# Nanobody changes on the surface of a bS18 alanine N-acetyltransferase

The target is the [ribosomal protein bS18]-alanine N-acetyltransferase from Shewanella, and the binder is a nanobody. The nanobody covers a patch built from a helix (Ala96, Ile99, Gln100, Ile103), a loop and strand (Gly129, Ile131) and a second strand running into a loop (Leu154 to Val157). The patch is largely apolar, with exposed backbone along its strand edges.

Target sequence: MIKPEPYIIRPLMEADLDAMAKIETSAHSHPWSLANLADCFGRLYHGIGLFVTQESMPETLVGFALVQQIVDEASLLDICISPERQGLGLGRQLMAQLIQDAISREAVVIMLEVRESNFGAIQLYQSLGFIEVSRRKNYYQTPIGNEDAILMDLALV

Starting nanobody sequence: QVQLQESGGGLVQAGGSLRLSCAASGRTSSLGLMGWFRQAPGKEREFVATVLLVIDFNVYADFVKGRFTLSRDNAKNMVYLQMNSLKPEDTAVYYCGAAKNIYLFRRAKSYDYWGQGTQVTVSS

The predicted pose of the binder on its target:
Amino acid sequence: MIKPEPYIIRPLMEADLDAMAKIETSAHSHPWSLANLADCFGRLYHGIGLFVTQESMPETLVGFALVQQIVDEASLLDICISPERQGLGLGRQLMAQLIQDAISREAVVIMLEVRESNFGAIQLYQSLGFIEVSRRKNYYQTPIGNEDAILMDLALV
Amino acid sequence: QVQLQESGGGLVQAGGSLRLSCAASGRTSSLGLMGWFRQAPGKEREFVATVLLVIDFNVYADFVKGRFTLSRDNAKNMVYLQMNSLKPEDTAVYYCGAAKNIYLFRRAKSYDYWGQGTQVTVSS
């Protein structure tokens, strides 16, 4: 018998910061520092975490997303899933929740930037209704040359 | 490729209730949303409510103020609009619309498929 793991999504708390930093470092080639992650607990920031829960066990953070919303414009600043749990649709679950939350906070748009080589993330965003609105040529530096940033929006209004 | 059929419209006294239904058929698995607009004579279609299917989330226009509720039966590809506390200002033709992408879901021009409409008339 196959039993699916129960997942919950809840707001991030400062106590989650060390777990976030571990996932960030393992999931991204250019991870944010602990200090940068810590800065995202201020008034305009809306972080959510995806946790595995099991009966009689503490919850374990396995992914998170960080959104900044200034008035009615939301920006997805970071999203990552622990490498051991990628390919299971968990990034889509986080995206669905952050979109619902932004709509509830009366956002008119959700904006993001993504490396042009991050085909998996781009496909995910497109499947949720994000469209490319601009590019910044040679925005990211890489070991083999420069890489474009793709700016994508989900217009809600 | 997708067909939408509304039902449940009619005449009702102010304060009354109606339940509208929208049945979808054809290639429905690619739809990202199904929702309701309304059009009074001489006006453009106005957003009422939609189900964002890709994220399983209901959104309502501000004027609804909890009077209307969306629900659905996924097995039958049906979306329902329960309309309570109806006012004469709610009088309009109600249209079911659908689209593949949720981008600009409050705009009628973003919807790819439309039903024929069902008349709702609320008498004072």

Residues are numbered sequentially along each chain, not by an antibody scheme. Every complex here is a computer model, and every verdict on binding is derived from such models, not from an experiment.

In the starting design, the second binding loop (CDR2) lies on the target's helix: the binder's Ile55 and Phe57 lead there, with Val59 beside them. The third loop (CDR3), binder residues 101 to 106, runs along the strands. The starting design is the first running best.

## L52W, D56L, F57Q and V59N

All four changes fall in CDR2. Phe57 packs against the target's Gln100 and Ile103, and Val59 also rests on Ile103. Leu52 only grazes Ile103, and Asp56 only grazes Gln100.

Does the L52W, D56L, F57Q, V59N variant show enhanced predicted affinity over the running best?

Result: No, predicted affinity is greatly diminished, and the running best stays. The model finds no trustworthy placement for this candidate, so its new contacts cannot be read. Two of the changes put polar side chains near apolar Ile103, which may contribute, but the four are not separated.

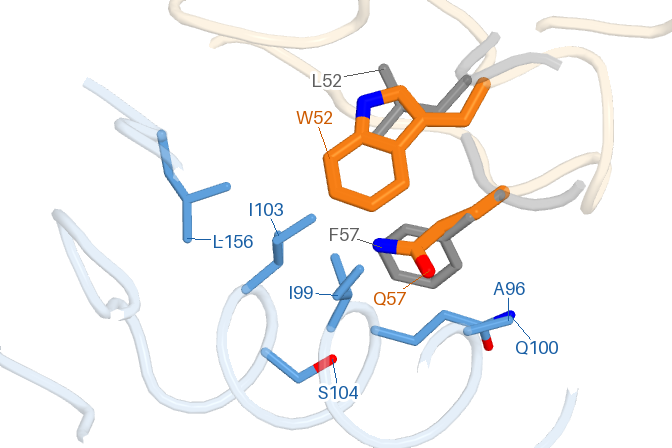
F57Q and L52W laid onto the earlier design's pose, with the old side chains gray, the new ones orange and target residues including Gln100 and Ile103 blue. Dashes in these pictures mark polar contacts in a single prediction; some don't hold up in repeat predictions, and the text doesn't count them.

## F57W

This candidate makes one change. Phe57 of the binder sits on the target's helix, against Gln100 and Ile103, and a larger aromatic residue takes its place.

Would the F57W variant be expected to bind the target less well than the running best?

Result: Yes, much less well by prediction, so Phe57 stays. No reliable pose emerges. Since Trp is also aromatic and apolar, its extra size is the likelier problem, though without a pose this remains an inference.

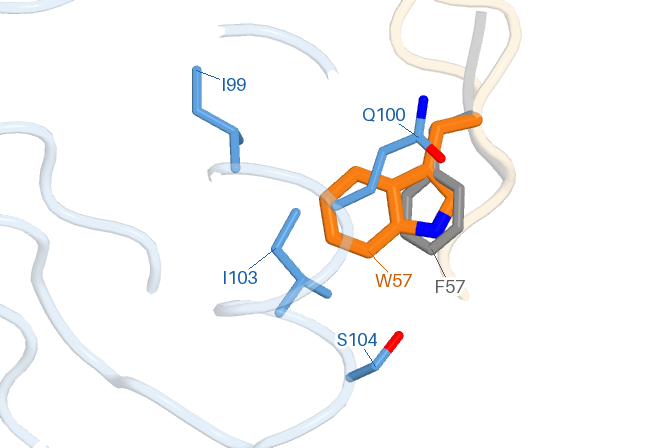
F57W laid onto the earlier design's pose, near target residues Ile99, Gln100, Ile103 and Ser104.

## Y103R

Tyr103, in CDR3, packs against the target's Ile131, Leu154 and Ala155. The change swaps this aromatic side chain for a long, positively charged one.

Is this nanobody predicted to be a worse binder after Y103R than the running best is?

Result: No, it is predicted to bind far better, and Y103R is carried forward. Arg103 forms a salt bridge with the target's Asp153, hydrogen-bonds to the backbone of Gly129 and Asp153, and packs on Gly129 and Ile131. The binder's Arg106 loses its hydrogen bond to the Leu156 backbone. The likely reason for the gain is charge: Arg can pair with acidic Asp153, and Tyr cannot.

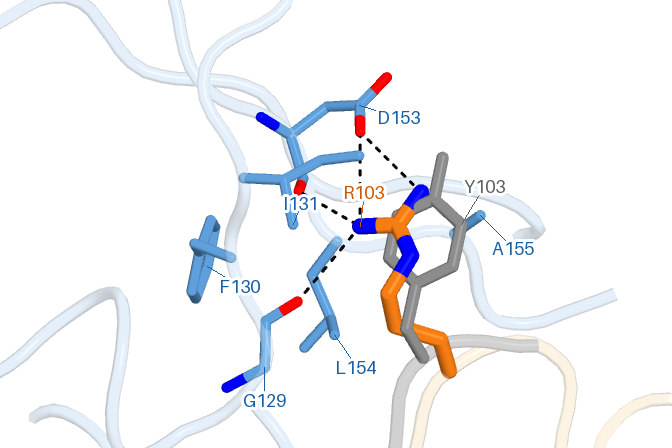
Y103R beside target residues Gly129, Phe130, Ile131, Asp153, Leu154 and Ala155.

## I55V, D56N, R103S and R107G

Ile55 packs on the target's Ala96 and Ile99, and its backbone hydrogen-bonds to Gln100. Arg103 holds the salt bridge to Asp153. Asp56 and Arg107 touch the target only lightly, at Gln100 and Val157.

Would this four-change variant be predicted to outcompete the running best for the target?

Result: No, plausibly it would lose, and by a wide margin in the prediction. The running best stays. The candidate has no dependable pose. R103S removes the charge that pairs with Asp153, a plausible part of the loss, but the other three changes may share in it.

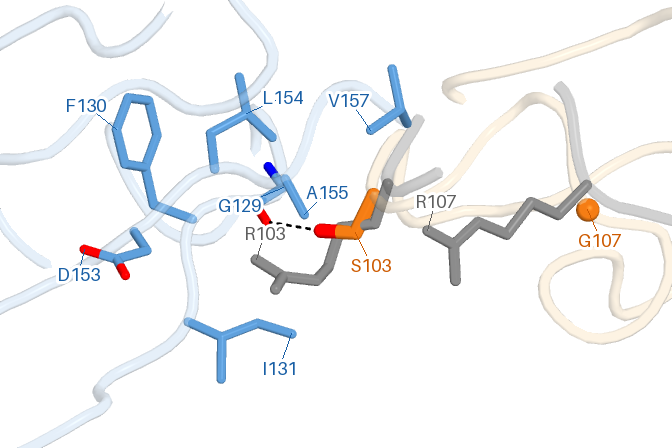
R103S and R107G near target residues including Gly129, Asp153 and Val157.

## L52H, V54T, I55Y and R103N

Here Arg103 becomes Asn, giving up its charge, while three CDR2 residues change too. Ile55 packs on Ala96 and Ile99 of the target, Val54 packs on Leu128, and Leu52 has only a light touch on Ile103.

I am working through a panel of designs and would really appreciate your view: do L52H, V54T, I55Y and R103N together make the nanobody stick better to the target?

Result: No, they are predicted to make binding much worse, and none is kept. The pose is again unreliable. Asn is polar but neutral, so it cannot replace the salt bridge to Asp153. That fits the drop without proving which change caused it.

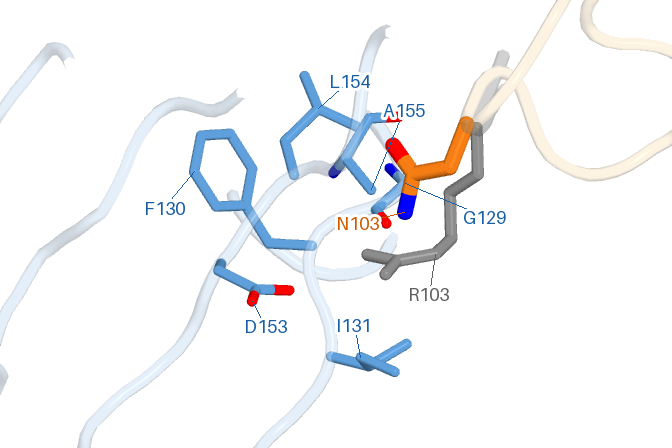
R103N laid onto the earlier design's pose, near target residues including Gly129, Ile131 and Asp153.

## D56S, R103K, L104M and F105V

This candidate keeps a positive charge at 103 but alters its neighbors. Leu104 packs on the target's Ala155 and Val157 and pairs backbone to backbone with Ala155. Phe105 packs on Ile103 and Leu156. Asp56 merely brushes Gln100.

Does this variant show enhanced predicted affinity over the running best?

Result: No, predicted affinity is greatly diminished, and the running best stays. No convincing pose is found. Lost charge at 103 cannot be the explanation, because Lys is positive as well. The smaller Val at 105 may fill less of the apolar surface, but the changes are not isolated.

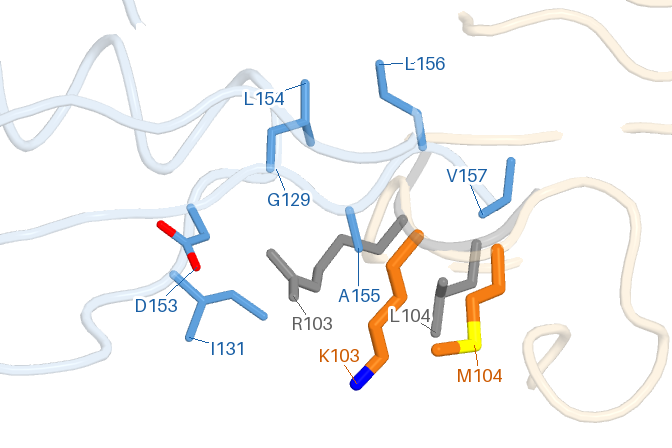
R103K and L104M near target residues including Asp153, Ala155 and Val157.

## L33A and L104G

Leu33, in CDR1, makes no steady contact with the target. Leu104 packs on Ala155 and Val157, and its backbone pairs with that of Ala155. Both side chains are cut down, the second to nothing but hydrogen.

Would the L33A, L104G variant be expected to bind the target less well than the running best?

Result: No, it is predicted to bind better, and both changes are carried forward. Gly104 keeps the backbone pairing with Ala155. Elsewhere on the binder, Val59 now packs on Ile103, Arg107 packs on Val157, and Arg106 regains its hydrogen bond to the Leu156 backbone, while Arg103 loses its packing on Gly129. Less bulk at 104 may give the neighboring arginines room, although L33A could also contribute.

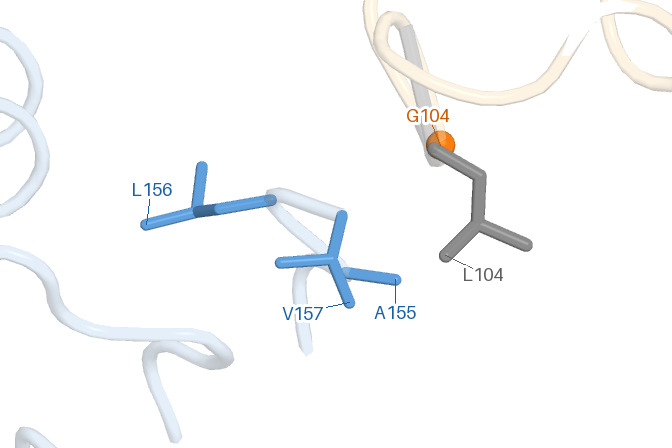
L104G beside target residues Ala155, Leu156 and Val157.

## G104A and F105L

Gly104 now meets the target only through its backbone pairing with Ala155. Phe105 packs on Ile103 and Leu156. One change adds a methyl group, and the other replaces an aromatic ring with a smaller apolar side chain.

Is this nanobody predicted to be a worse binder after G104A and F105L than the running best is?

Result: Yes, it is predicted to bind far worse, so Gly104 and Phe105 stay. Ala104 keeps the backbone pairing and packs on Val157, and Arg103 gains packing on Leu154. Leu105, however, loses Ile103 and only skims Leu156. That lost apolar contact is the likeliest reason, with the part played by G104A unresolved.

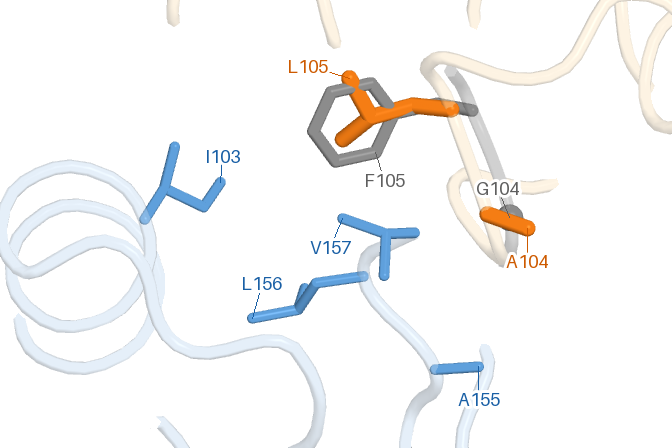
G104A and F105L near target residues Ile103, Ala155, Leu156 and Val157.

## I55M, N101T, I102V and R107Y

Ile55 packs on the target's Ala96 and Ile99, with a backbone hydrogen bond to Gln100. In CDR3, Asn101 packs on Gly129, Ile102 on Leu154 and Arg107 on Val157.

Would this four-change variant be predicted to outcompete the running best?

Result: No, plausibly it would lose, again by a large predicted margin. The running best stays. Met55 holds Ala96 and Ile99 but loses the hydrogen bond to Gln100, and Tyr107 has only a weak touch on Val157. Thr101 packs on Leu128 and Gly129, Val102 stays on Leu154, and Arg103 gains packing on Gly129 and Leu154. The two losses may matter, but with so much contact preserved they do not fully explain so large a drop.

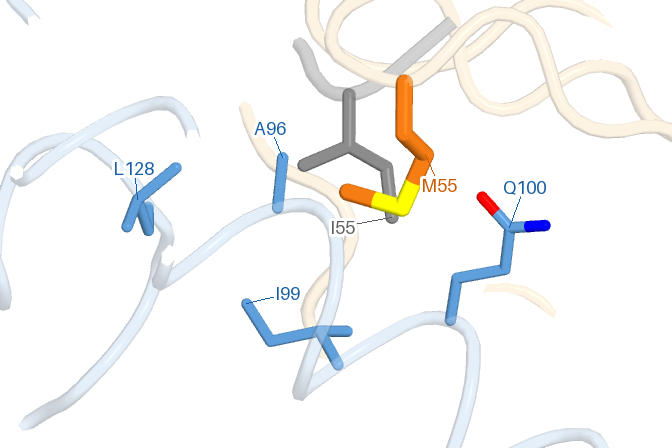
I55M near target residues Ala96, Ile99, Gln100 and Leu128.

## L52Y, F57L, G104E and R107K

Phe57 packs on Gln100 and Ile103 of the target, Arg107 packs on Val157, and Gly104 pairs with the Ala155 backbone. Leu52 makes slight contact with Ile103.

Another candidate from the panel, and your view would be welcome: do L52Y, F57L, G104E and R107K together make the nanobody stick better to the target?

Result: No, they are predicted to make binding much worse, and none is carried forward. The model gives no credible pose. G104E puts a large, charged side chain where Gly had none, which may be hard to accommodate, but any of the four could be involved.

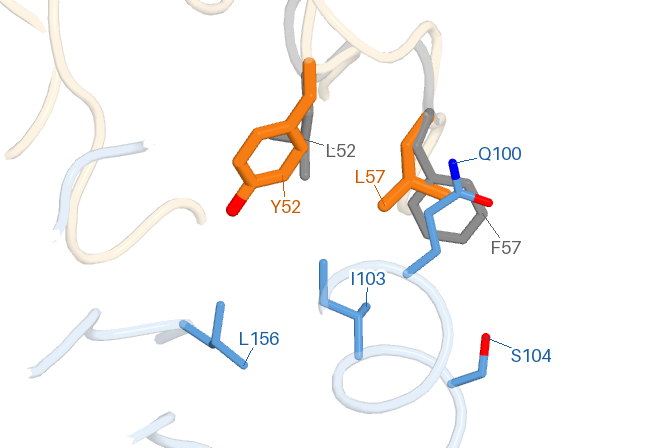
F57L and L52Y laid onto the earlier design's pose, near target residues Gln100, Ile103, Ser104 and Leu156.

## F57Y and I102G

Phe57 packs on the target's Gln100 and Ile103, and Ile102 packs on Leu154. The first change adds a hydroxyl group to the ring, and the second removes a whole side chain.

Does the F57Y, I102G variant show enhanced predicted affinity over the running best?

Result: No, it is greatly diminished in the prediction, and the running best stays. Tyr57 keeps both contacts and adds a hydrogen bond to Ser104. Gly102 loses Leu154 and just reaches Ala155. Ile55 loses its hydrogen bond to Gln100, Asn101 its packing on Gly129, and Arg103 trades Ala155 for Gly129. The likelier culprit is I102G, since Gly has no side chain to cover Leu154, but the pair was not tested apart.

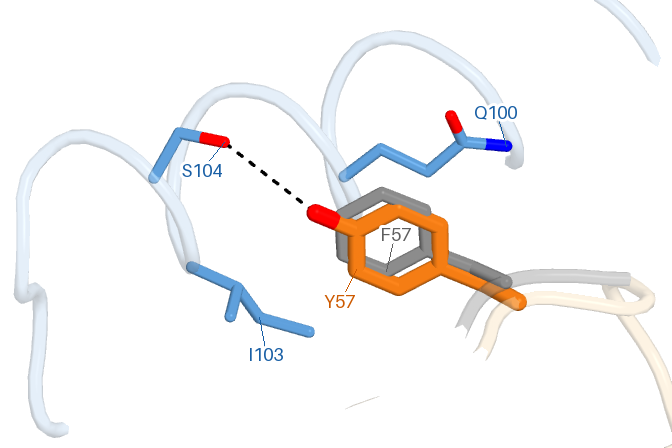
F57Y beside target residues Gln100, Ile103 and Ser104.

## D56T, V59G, I102D and R106L

Val59 packs on the target's Ile103, and Ile102 on Leu154. Arg106 packs on Val157, and its side chain hydrogen-bonds to the Leu156 backbone. Asp56 sits at the margin, near Gln100.

Would this variant be expected to bind the target less well than the running best?

Result: Yes, much less well by prediction, and the running best is unchanged. There is no reliable pose to inspect. I102D sets a charged group against apolar Leu154, and R106L cannot make the side-chain hydrogen bond. Either could hurt, and the four are not separated.

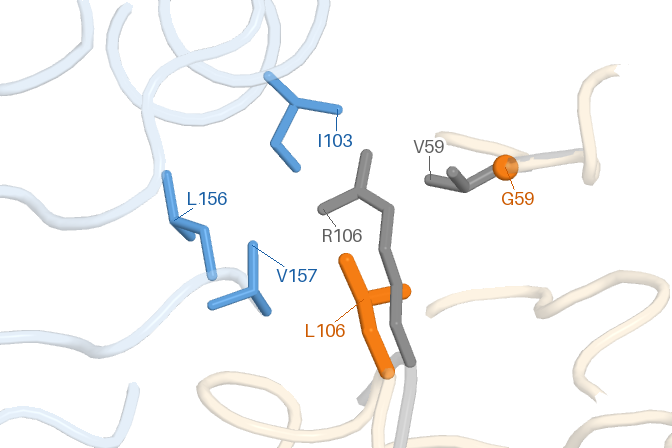
R106L and V59G laid onto the earlier design's pose, near target residues Ile103, Leu156 and Val157.

## M34V, L53I, V54A and A108P

These changes lie mostly away from the target. Met34, Leu53 and Ala108 have no steady contact with it, and Val54 lightly touches Arg92, Ser127 and Leu128.

Is this nanobody predicted to be a worse binder after these four changes than the running best is?

Result: No, it is predicted to bind better, and all four are carried forward. Ala54 still lightly touches Arg92 and Leu128. The new contacts come from unchanged binder residues: Asn101 packs on Leu128, Ile102 on Ile99 and Arg103 on Gly129. The benefit is therefore probably indirect, perhaps a small shift in how the loops sit, and no single change can be credited.

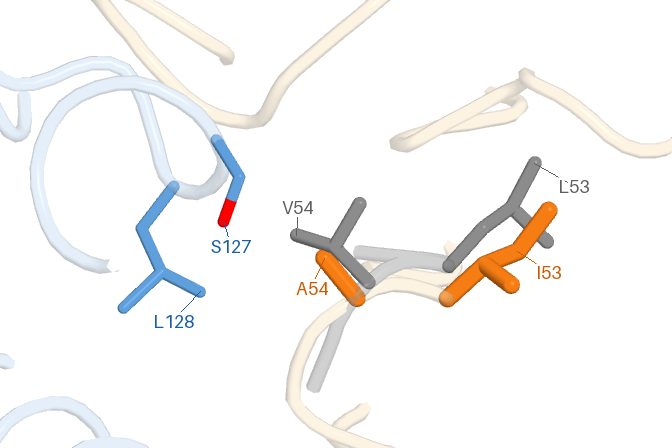
V54A and L53I near target residues Ser127 and Leu128.

## V59Y

Val59, at the end of CDR2, now has only a slight contact with the target's Ile103. This single change offers a much larger aromatic side chain.

Would the V59Y variant be predicted to outcompete the running best for the target?

Result: Plausibly not; the two look evenly matched in the prediction, so Val59 stays. Tyr59 does pack on Ile103, and the binder's Ile102 gains a backbone-to-backbone hydrogen bond with Leu128. The contacts do not show why these additions bring no predicted benefit.

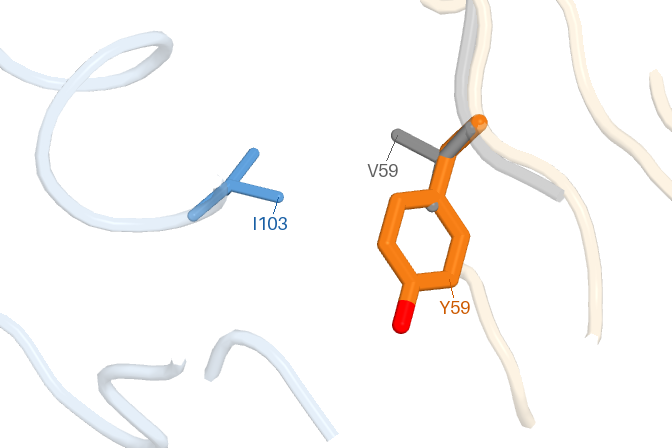
V59Y beside target residue Ile103.

## F57D

Phe57 still packs on the target's Gln100 and Ile103. This single change replaces the ring with a short, negatively charged side chain.

One more from the panel, where a second opinion would help: does F57D make the nanobody stick better to the target?

Result: No, it is predicted to make binding worse, and Phe57 stays. Asp57 keeps Gln100 but loses Ile103, while Ile102 gains a backbone hydrogen bond with Leu128. A charged group is a poor partner for apolar Ile103, which likely outweighs that gain.

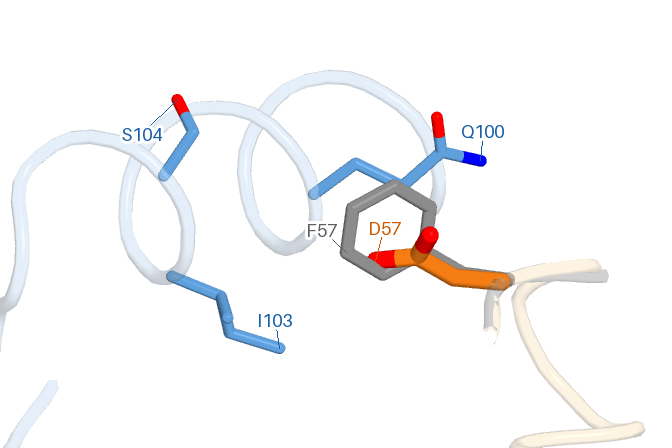
F57D near target residues Gln100, Ile103 and Ser104.

## I55L and F57Y

Both changes are conservative and face the target's helix. Ile55 packs on Ala96 and Ile99 and hydrogen-bonds through its backbone to Gln100. Phe57 packs on Gln100 and Ile103.

Does the I55L, F57Y variant show enhanced predicted affinity over the running best?

Result: No, predicted affinity is diminished, and neither change is kept. Leu55 keeps every contact and adds packing on Gln100, and Tyr57 keeps both of its own. The losses are in CDR3, where Asn101 leaves Leu128 and Ile102 leaves Ile99. Why changes in CDR2 would cost those contacts is not clear from the model.

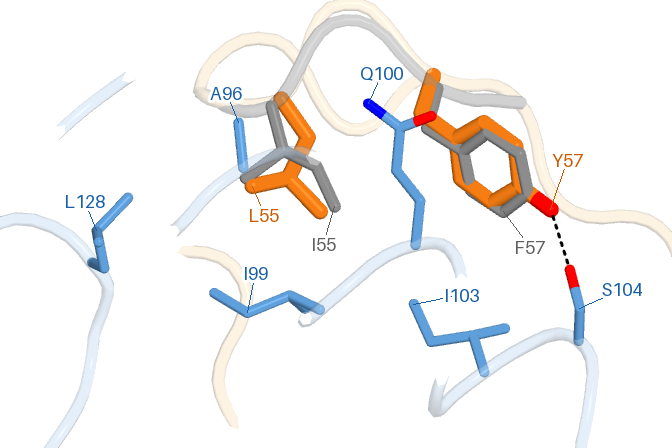
I55L and F57Y near target residues including Ala96, Ile99, Gln100 and Ile103.

## The overall best design

The overall best is the candidate that added M34V, L53I, V54A and A108P to Y103R, L33A and L104G. It is predicted to bind far better than the starting design.

Final nanobody sequence: QVQLQESGGGLVQAGGSLRLSCAASGRTSSLGAVGWFRQAPGKEREFVATVLIAIDFNVYADFVKGRFTLSRDNAKNMVYLQMNSLKPEDTAVYYCGAAKNIRGFRRPKSYDYWGQGTQVTVSS

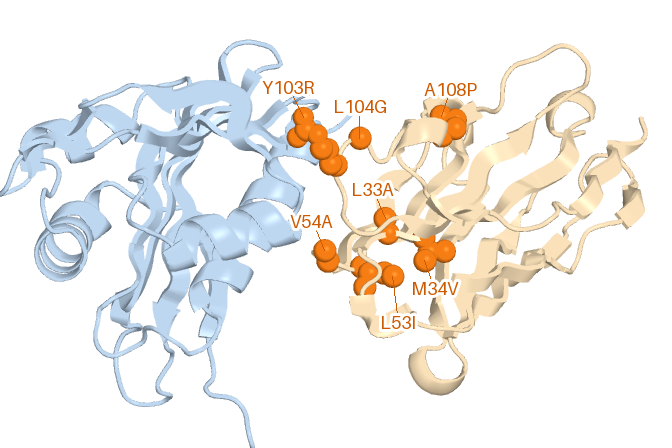
The whole final complex, with the target pale blue, the binder pale orange and the side chains that differ from the start shown as orange spheres.

## What this target wants from a binder

The predictions favor a positive charge facing Asp153. Arg at binder position 103 gave a large predicted gain on its own. Ser, Asn and Lys there all appeared in losing groups, so Arg is the safest choice, though Lys was never tested alone.

On the target's helix, the predictions favor Phe at 57. Trp and Asp each lost as single changes, so both extra bulk and charge look unwelcome. Gln, Leu and Tyr lost only in company. Ile at 55 is also worth keeping: Val, Tyr, Met and Leu all came in losing groups, though none was isolated. Position 59 looks more forgiving, since Tyr did about as well as Val.

Along the strands, apolar side chains suit 102 and 105, where Ile and Phe cover Ile99, Ile103, Leu154 and Leu156. Gly or Asp at 102, and Val or Leu at 105, accompanied large predicted losses. Gly at 104 keeps the backbone pairing with Ala155 without adding bulk, although its benefit was never separated from L33A. Arg at 106 and 107 reaches Leu156 and Val157, and no replacement tried at either position was in a winning group.

Overall, the predictions favor keeping these contacts and avoiding polar or charged groups against the apolar patches. They also suggest that residues away from the interface can matter, and that a new contact does not guarantee stronger predicted binding.